Designing a minibinder against Campylobacter LolA

The target is the outer membrane lipoprotein carrier protein LolA from Campylobacter.

Target sequence: MKKIAIIFSLAASLMGLDFNEIKSQIKTQNISGDFAQTKFLSGFNVEFKSYGKFELSQSELLYDTLSPIAVSIVINERGIFQKSGNQLIKIDQNFDKKLFLSIIKLDKAELEKEFIFKISGDKNNWKIELTPKNVLLKQIFTRILVGGDKFVRKIVLNEVSGDKTVNDFYNVK

Starting binder sequence: NEEDEAESQIIAMVAMAILNSFRQDLFRRIQVLRERGASDEEIEEEIEKAQKKFEKVLAVAIKLLREFFESNQ

This is the structural model for those sequences.
């Protein structure tokens, strides 16, 4: 059993919610669909929207922004890549030395305590509130919200800066 | 098992949402700064801030996504 799975199960027990019931309904094989993202940049008091498609398979994750500017994040066993037009650039190597040292400092015990979990709703409209405990995450996020039914439908990122990102996932199959 | 895969999927989607949000953030911030007449120095400072922030985001995302690929292989 994965350490993250253990953390989720314990949190559900403590809050009196049956998280196993939520987990049992989520479709796990080859998920794809559309996304709409709204980002509010509080320091500039502006909001922008983007749209695209996503795919999640056992070998590859794809976040393919189509509008307003076509760009993709591709993740597979070889690394993390950005695709813009016909260019495919490995982006995890450009930060390799400092990122690698940061990852080494995050041991297995910190993985188990990445977030404080609060679970609410029911199997057809569940919500998970993630409050970061990880030192790096706490510098960026105050709270992450995940909601869904048999699919993840919404992810909200609340940043320390006051910036906010709302991802809506639809036409999911 | 399917329950471990469901938890792994949630974490992977969170990591992807984080990565995509912060990749878009840099381009949009620079676009706003240019529209408002920011100097080259102000834009360079914003790029450095965004780069440092993205490095932290990437480190966390790699960790979460590594667990995803391990659970599915």
């Amino acid at each position: 059993m994965k350490k993250i799975a253990i953390i989720f199960s314990l949190a559900a027990s403590l809050m009196g919610l049956d998280f196993n019931e939520i987990k049992s309904q989520i479709k796990t094989q080859n998920i794809s669909g559309d996304f709409a993202q709204t980002k509010f940049l509080s320091g500039f008091n502006v909001e922008f929207k983007s749209y695209g498609k996503f795919e999640l398979s056992q070998s590859e994750l794809l976040y393919d922004t189509l509008s307003p500017i076509a760009v993709s994040i591709v993740i597979n066993e070889r690394g993390i890549f950005q695709k813009s037009g016909n260019q495919l650039i490995k982006i995890d190597q450009n930060f390799d030395k400092k990122l690698f040292l940061s990852i080494i400092k995050l041991d297995k015990a910190e993985l188990e305590k990445e977030f404080i979990f609060k679970i609410s709703g029911d199997k057809n409209n569940w919500k998970i509130e993630l409050t970061p405990k990880n030192v790096l995450l706490k510098q960026i996020f105050t709270r992450i919200l995940v909601g869904g039914d048999k699919f993840v439908r919404k992810i909200v990122l609340n940043e320390v800066s006051g910036d906010k990102t709302v991802n809506d996932f639809y036409n999911v199959k | 098992n399917e329950e471990d895969e469901a938890e792994s999927q949630i974490i992977a989607m969170v990591a992807m949402a984080i990565l995509n949000s912060f990749r878009q953030d840099l381009f949009r911030r620079i676009q706003v700064l240019r529209e408002r007449g920011a100097s080259d120095e102000e834009i360079e400072e914003e790029i450095e801030k965004a780069q440092k922030k993205f490095e932290k985001v990437l480190a966390v995302a790699i960790k979460l996504l590594r667990e995803f690929f391990e659970s599915n292989q």

Every structure here is predicted, and every binding outcome is computed from those structures rather than measured.

Does the first trial, R36K in the binder's first helix, bring a gain, a loss or no change? No change is predicted. Arginine packs against the target's F44 and hydrogen-bonds to its backbone, while lysine only grazes it. That bond seems dispensable, and the starting design stays.

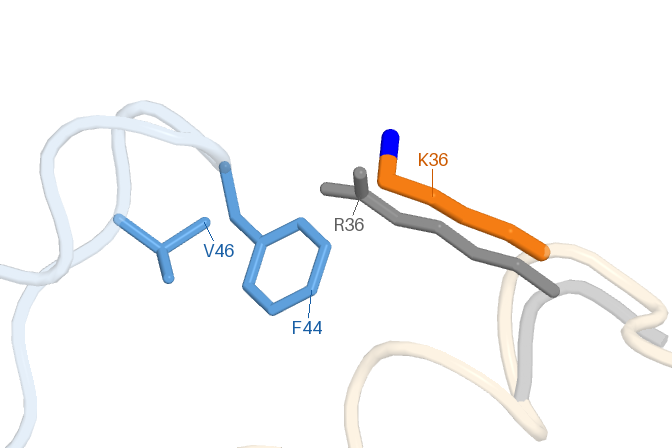
R36K beside target F44 and V46, with the old side chain gray, the new one orange and target residues blue. Only one of the repeated predictions is pictured each time, with dashes for its possible hydrogen bonds; a bond that most other predictions lack is treated as absent in the text.

Is the L65Q variant a stronger binder than the starting design? No, it is predicted to be equivalent, and is not kept. In the second helix, leucine rests on the target's I75. Glutamine keeps that contact, reaches I80 and hydrogen-bonds to the backbone of N76 and E77. The new bonds may only repay the cost of taking a polar group out of water.

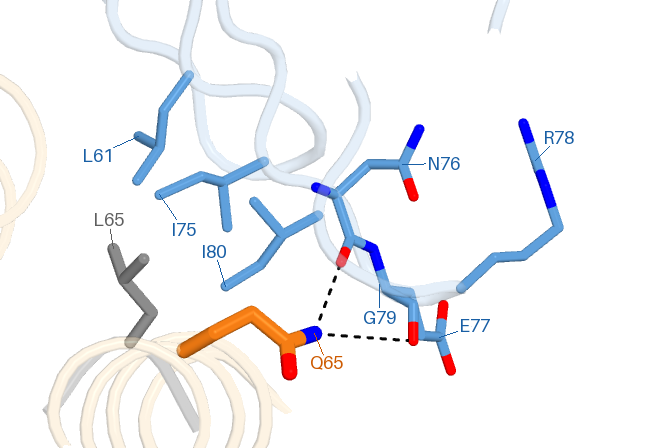
L65Q with target I75, N76, E77 and I80.

Is R28L a neutral change as far as binding goes? Yes, it is modelled as neutral, so nothing is carried forward. Both side chains lie against the target's F48, and leucine also touches K39. This first-helix position apparently needs no positive charge.

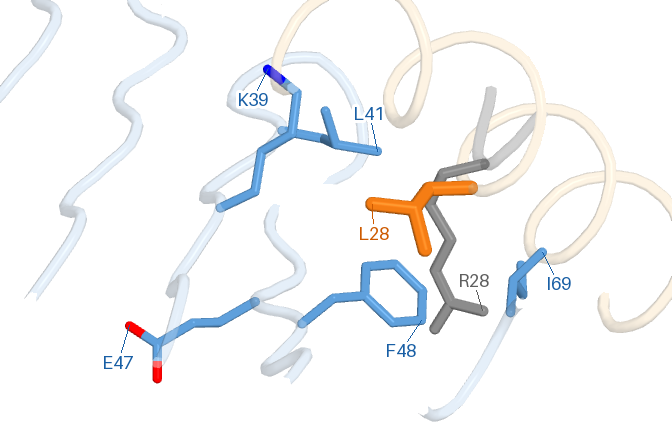
R28L with target K39 and F48.

If you tried S21N in the binder, what would you anticipate? A decline is predicted, and serine stays. In the first helix, it hydrogen-bonds to the target's K39 and T165. Asparagine keeps those bonds, adds one to E159 and touches L157, but the binder's neighboring F22 loses contact with E159. The larger side chain may crowd a site that serine already fits.

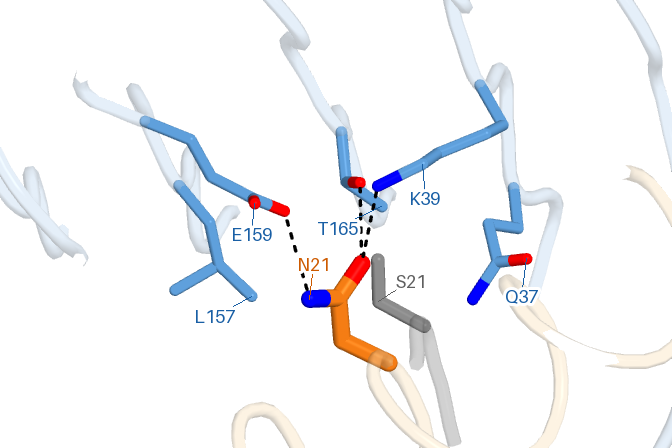
S21N with target K39, L157, E159 and T165.

Gain, loss or no change from A12L+R36M? A predicted loss, so the pair is dropped. In the first helix, leucine presses on the target's L61, which alanine hardly reached, while methionine lies on F44 without arginine's backbone bond. The binder shifts, losing contacts with target L62, I80 and I91. Extra bulk at position 12 could be responsible, but neither mutation is tested alone.

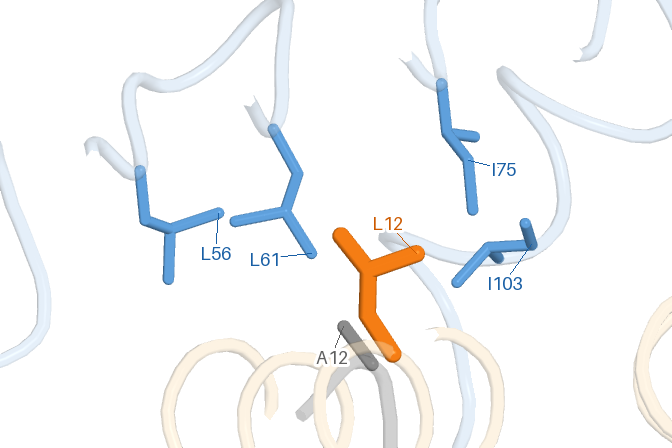
A12L with target L56 and L61.

Does K53P make a stronger binder than the starting design? No, a far weaker one is predicted, and it is discarded. Lysine forms a salt bridge with the target's E159, whereas proline makes no lasting contact. Proline also lacks a backbone amide hydrogen and may distort the second helix, which would explain why the binder's F54 and L58 lose packing too.

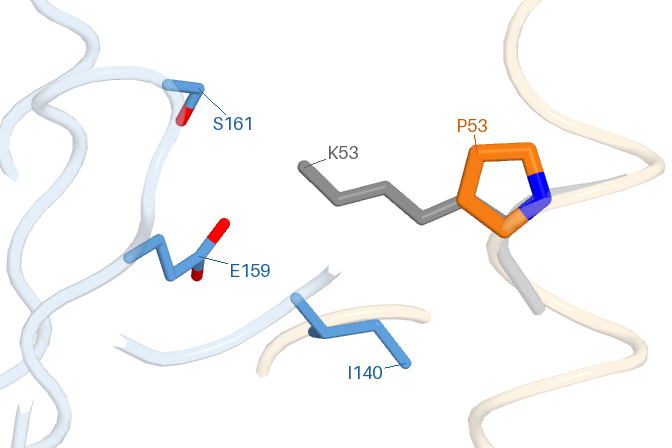
K53P with target I140 and E159.

Does F22H leave binding unaffected? Yes, the prediction is about the same, and the mutation is not adopted. From the first helix, phenylalanine packs against the target's I140, F141 and E159. Histidine lets go of I140 but keeps a ring on F141 and hydrogen-bonds to E159, plausibly an even trade.

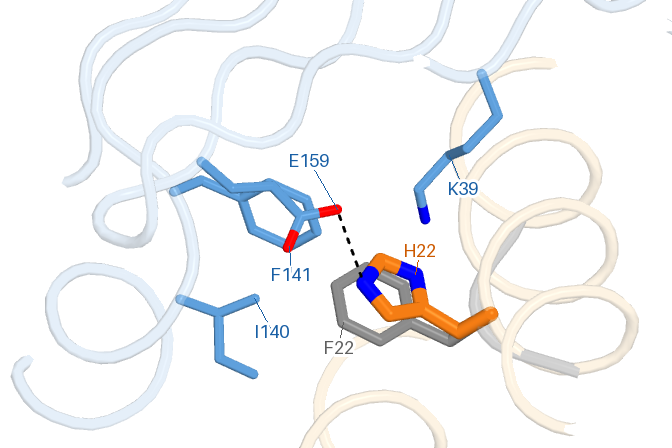
F22H with target I140, F141 and E159.

What would you expect from V32A? The computed result is a decline, so valine remains. Both residues touch the target's F44 from the first helix, and the contacts alone do not explain the difference. Alanine may simply cover less of the aromatic ring.

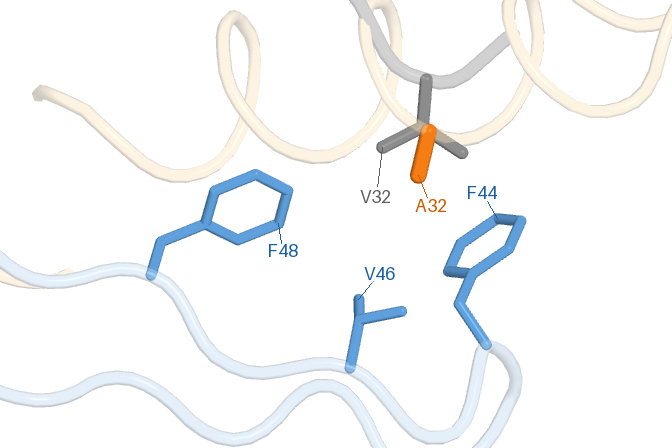
V32A with target F44, V46 and F48.

Gain, loss or no change from K56I? A predicted gain, making this the best design so far. In the second helix, lysine hydrogen-bonds to the target's Q139, while isoleucine packs against L136 and I140. Covering that hydrophobic patch seems worth more than a polar bond from a flexible side chain.

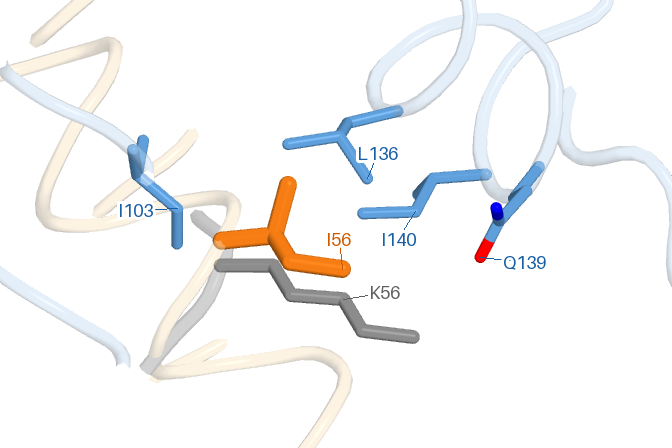
K56I with target L136, Q139 and I140.

Is the F22V variant a stronger binder than the best design so far? No, it is predicted to be weaker, and is set aside. Valine loses the target's I140 and E159 and only brushes F141. Since histidine was tolerated here, the position probably needs a ring's size and reach more than it needs pure hydrophobicity.

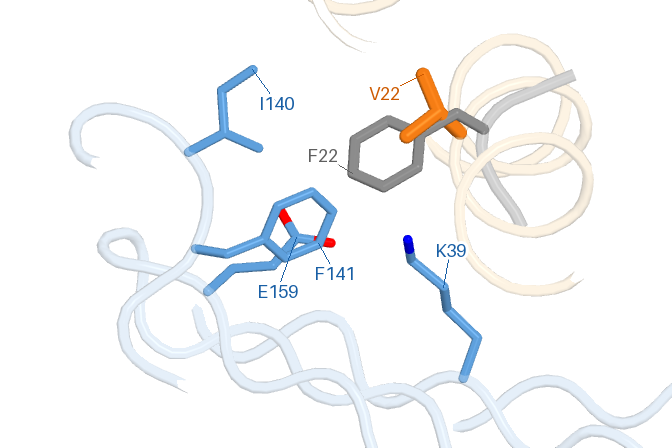
F22V with target I140, F141 and E159.

Is V14I+V60I neutral for binding? No, it is predicted to be beneficial, and both mutations join K56I in the best design so far. In the first helix, position 14 moves its contact from the target's I144 to V146. In the second, position 60 keeps L137 and regains L136, which it lost with K56I. Slightly larger hydrophobic residues may fill these spaces better, though their contributions cannot be separated.

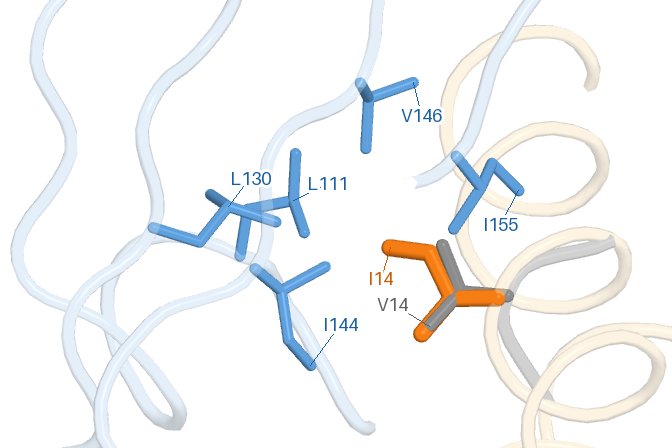
V14I with target I144 and V146.

If you tried R23F, what outcome would you anticipate? A steep decline is predicted, so arginine is retained. In the best design so far, this first-helix residue lies along the target's V71 and I73 and hydrogen-bonds to T65. Phenylalanine keeps I73 and reaches I91, but gives up the others. The site seems to suit a flexible chain with a polar tip better than a rigid ring.

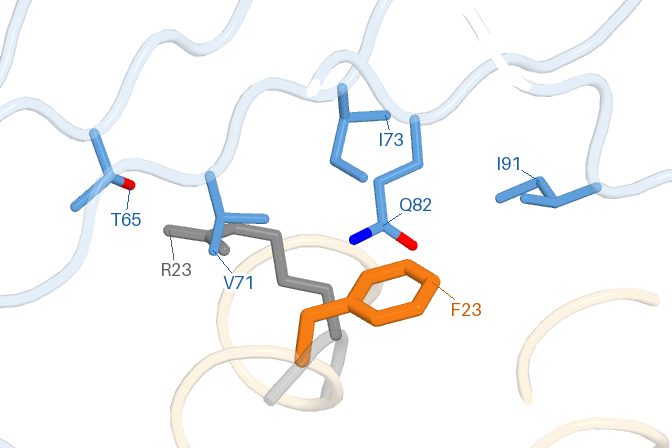
R23F with target T65, V71, I73 and I91.

Gain, loss or no change from D4K+K63F? The prediction is a gain, and both mutations enter the best design so far. Position 4, early in the first helix, has no stable target contact before or after. In the second helix, K63 forms a salt bridge with the target's E114 and bonds to the backbone of D107. Phenylalanine instead nestles against F100, I104, E114 and N134. That packing is a plausible cause, but the charge reversal at position 4 could also contribute.

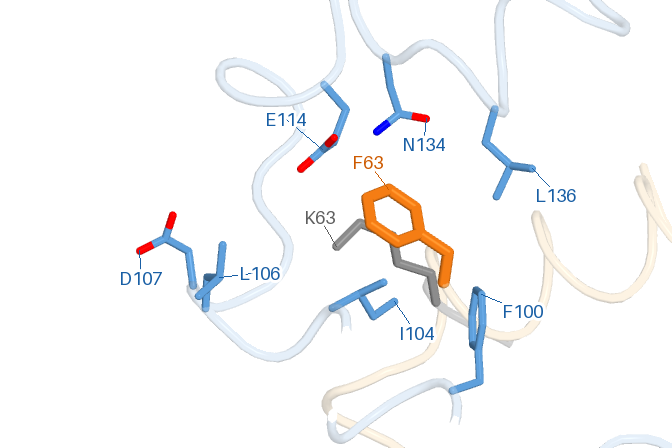
K63F with target F100, I104, D107, E114 and N134.

Does R28Y+E70Q bind more strongly than the best design so far? No, it is computed to be equivalent, and is left behind. Tyrosine lies on the target's F48, as arginine and leucine did. Near the end of the second helix, glutamine gives up glutamate's contact with target K105 and only skims L101 and L106. Position 28 again looks tolerant.

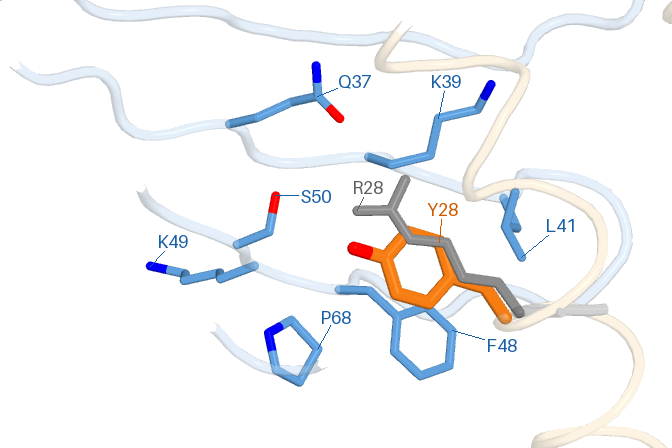
R28Y with target K39, L41 and F48.

Is N20P+R36K a neutral change? Yes, it is predicted to be neutral, so the best design so far stands. Proline loses asparagine's hydrogen bond to the target's T65, but keeps Y63 and adds I73. Lysine touches target F44 without arginine's backbone bond. Proline within the first helix would normally be costly, and its new packing may compensate.

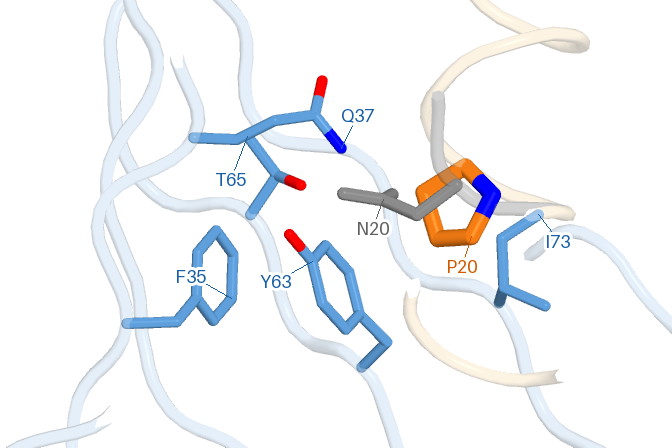
N20P with target Y63, T65 and I73.

What would you anticipate from A59K? A decline is predicted, and the mutation is not kept. In the second helix, alanine tucks against the target's F95, F100 and L136, while lysine finds no lasting contact. A long, charged side chain probably cannot settle into this hydrophobic spot.

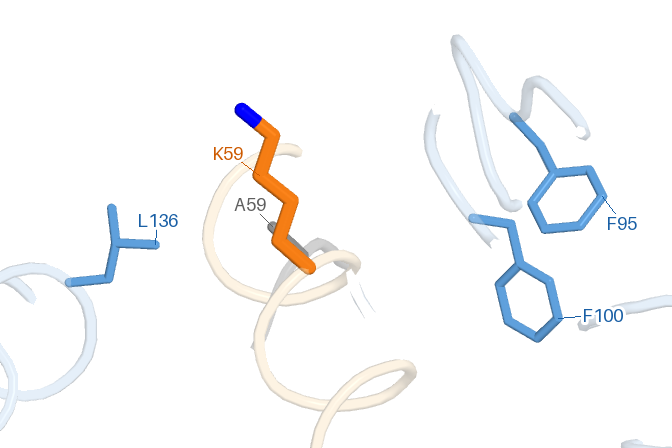
A59K with target F95, F100 and L136.

The best design overall carries D4K+V14I+K56I+V60I+K63F. It is predicted to bind far better than the starting design, with a confidently modelled interface.

Final binder sequence: NEEKEAESQIIAMIAMAILNSFRQDLFRRIQVLRERGASDEEIEEEIEKAQKKFEIVLAIAIFLLREFFESNQ

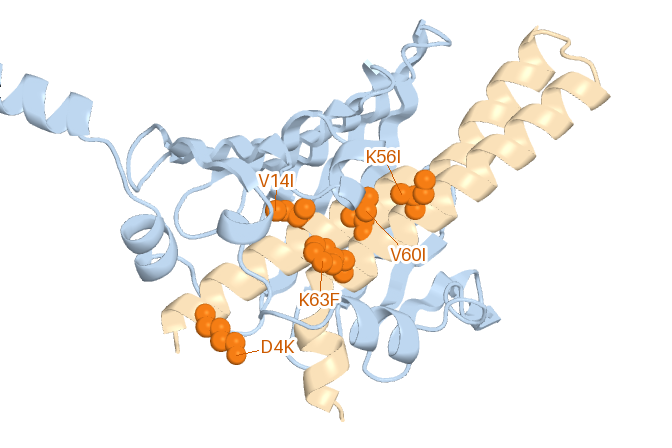
The final complex, with the target pale blue, the binder pale orange and side chains that differ from the start as orange spheres.

What does this target want from a binder? The predictions favor hydrophobic coverage from both helices. In the second, binder I56, I60 and F63 cover the target's surface around F100, I104, L136, L137 and I140, with a small alanine at position 59. In the first, binder M13, I14, M16 and I18 meet the target's nonpolar strand residues, position 22 prefers a ring against target F141, and valine suits target F44 better than alanine does at position 32. Of the retained mutations, only K56I is supported on its own.

The predictions also favor keeping selected polar residues in the binder: a small serine at 21 for target K39 and T165, arginine at 23 along target V71 and I73, and lysine at 53 opposite target E159. Binder positions 28, 36 and 65 tolerate some variety, and extra hydrogen bonds alone bring no predicted benefit. The changes to avoid are proline at 53, phenylalanine at 23, asparagine at 21, lysine at 59, shrinking 22 or 32, and the A12L+R36M pair.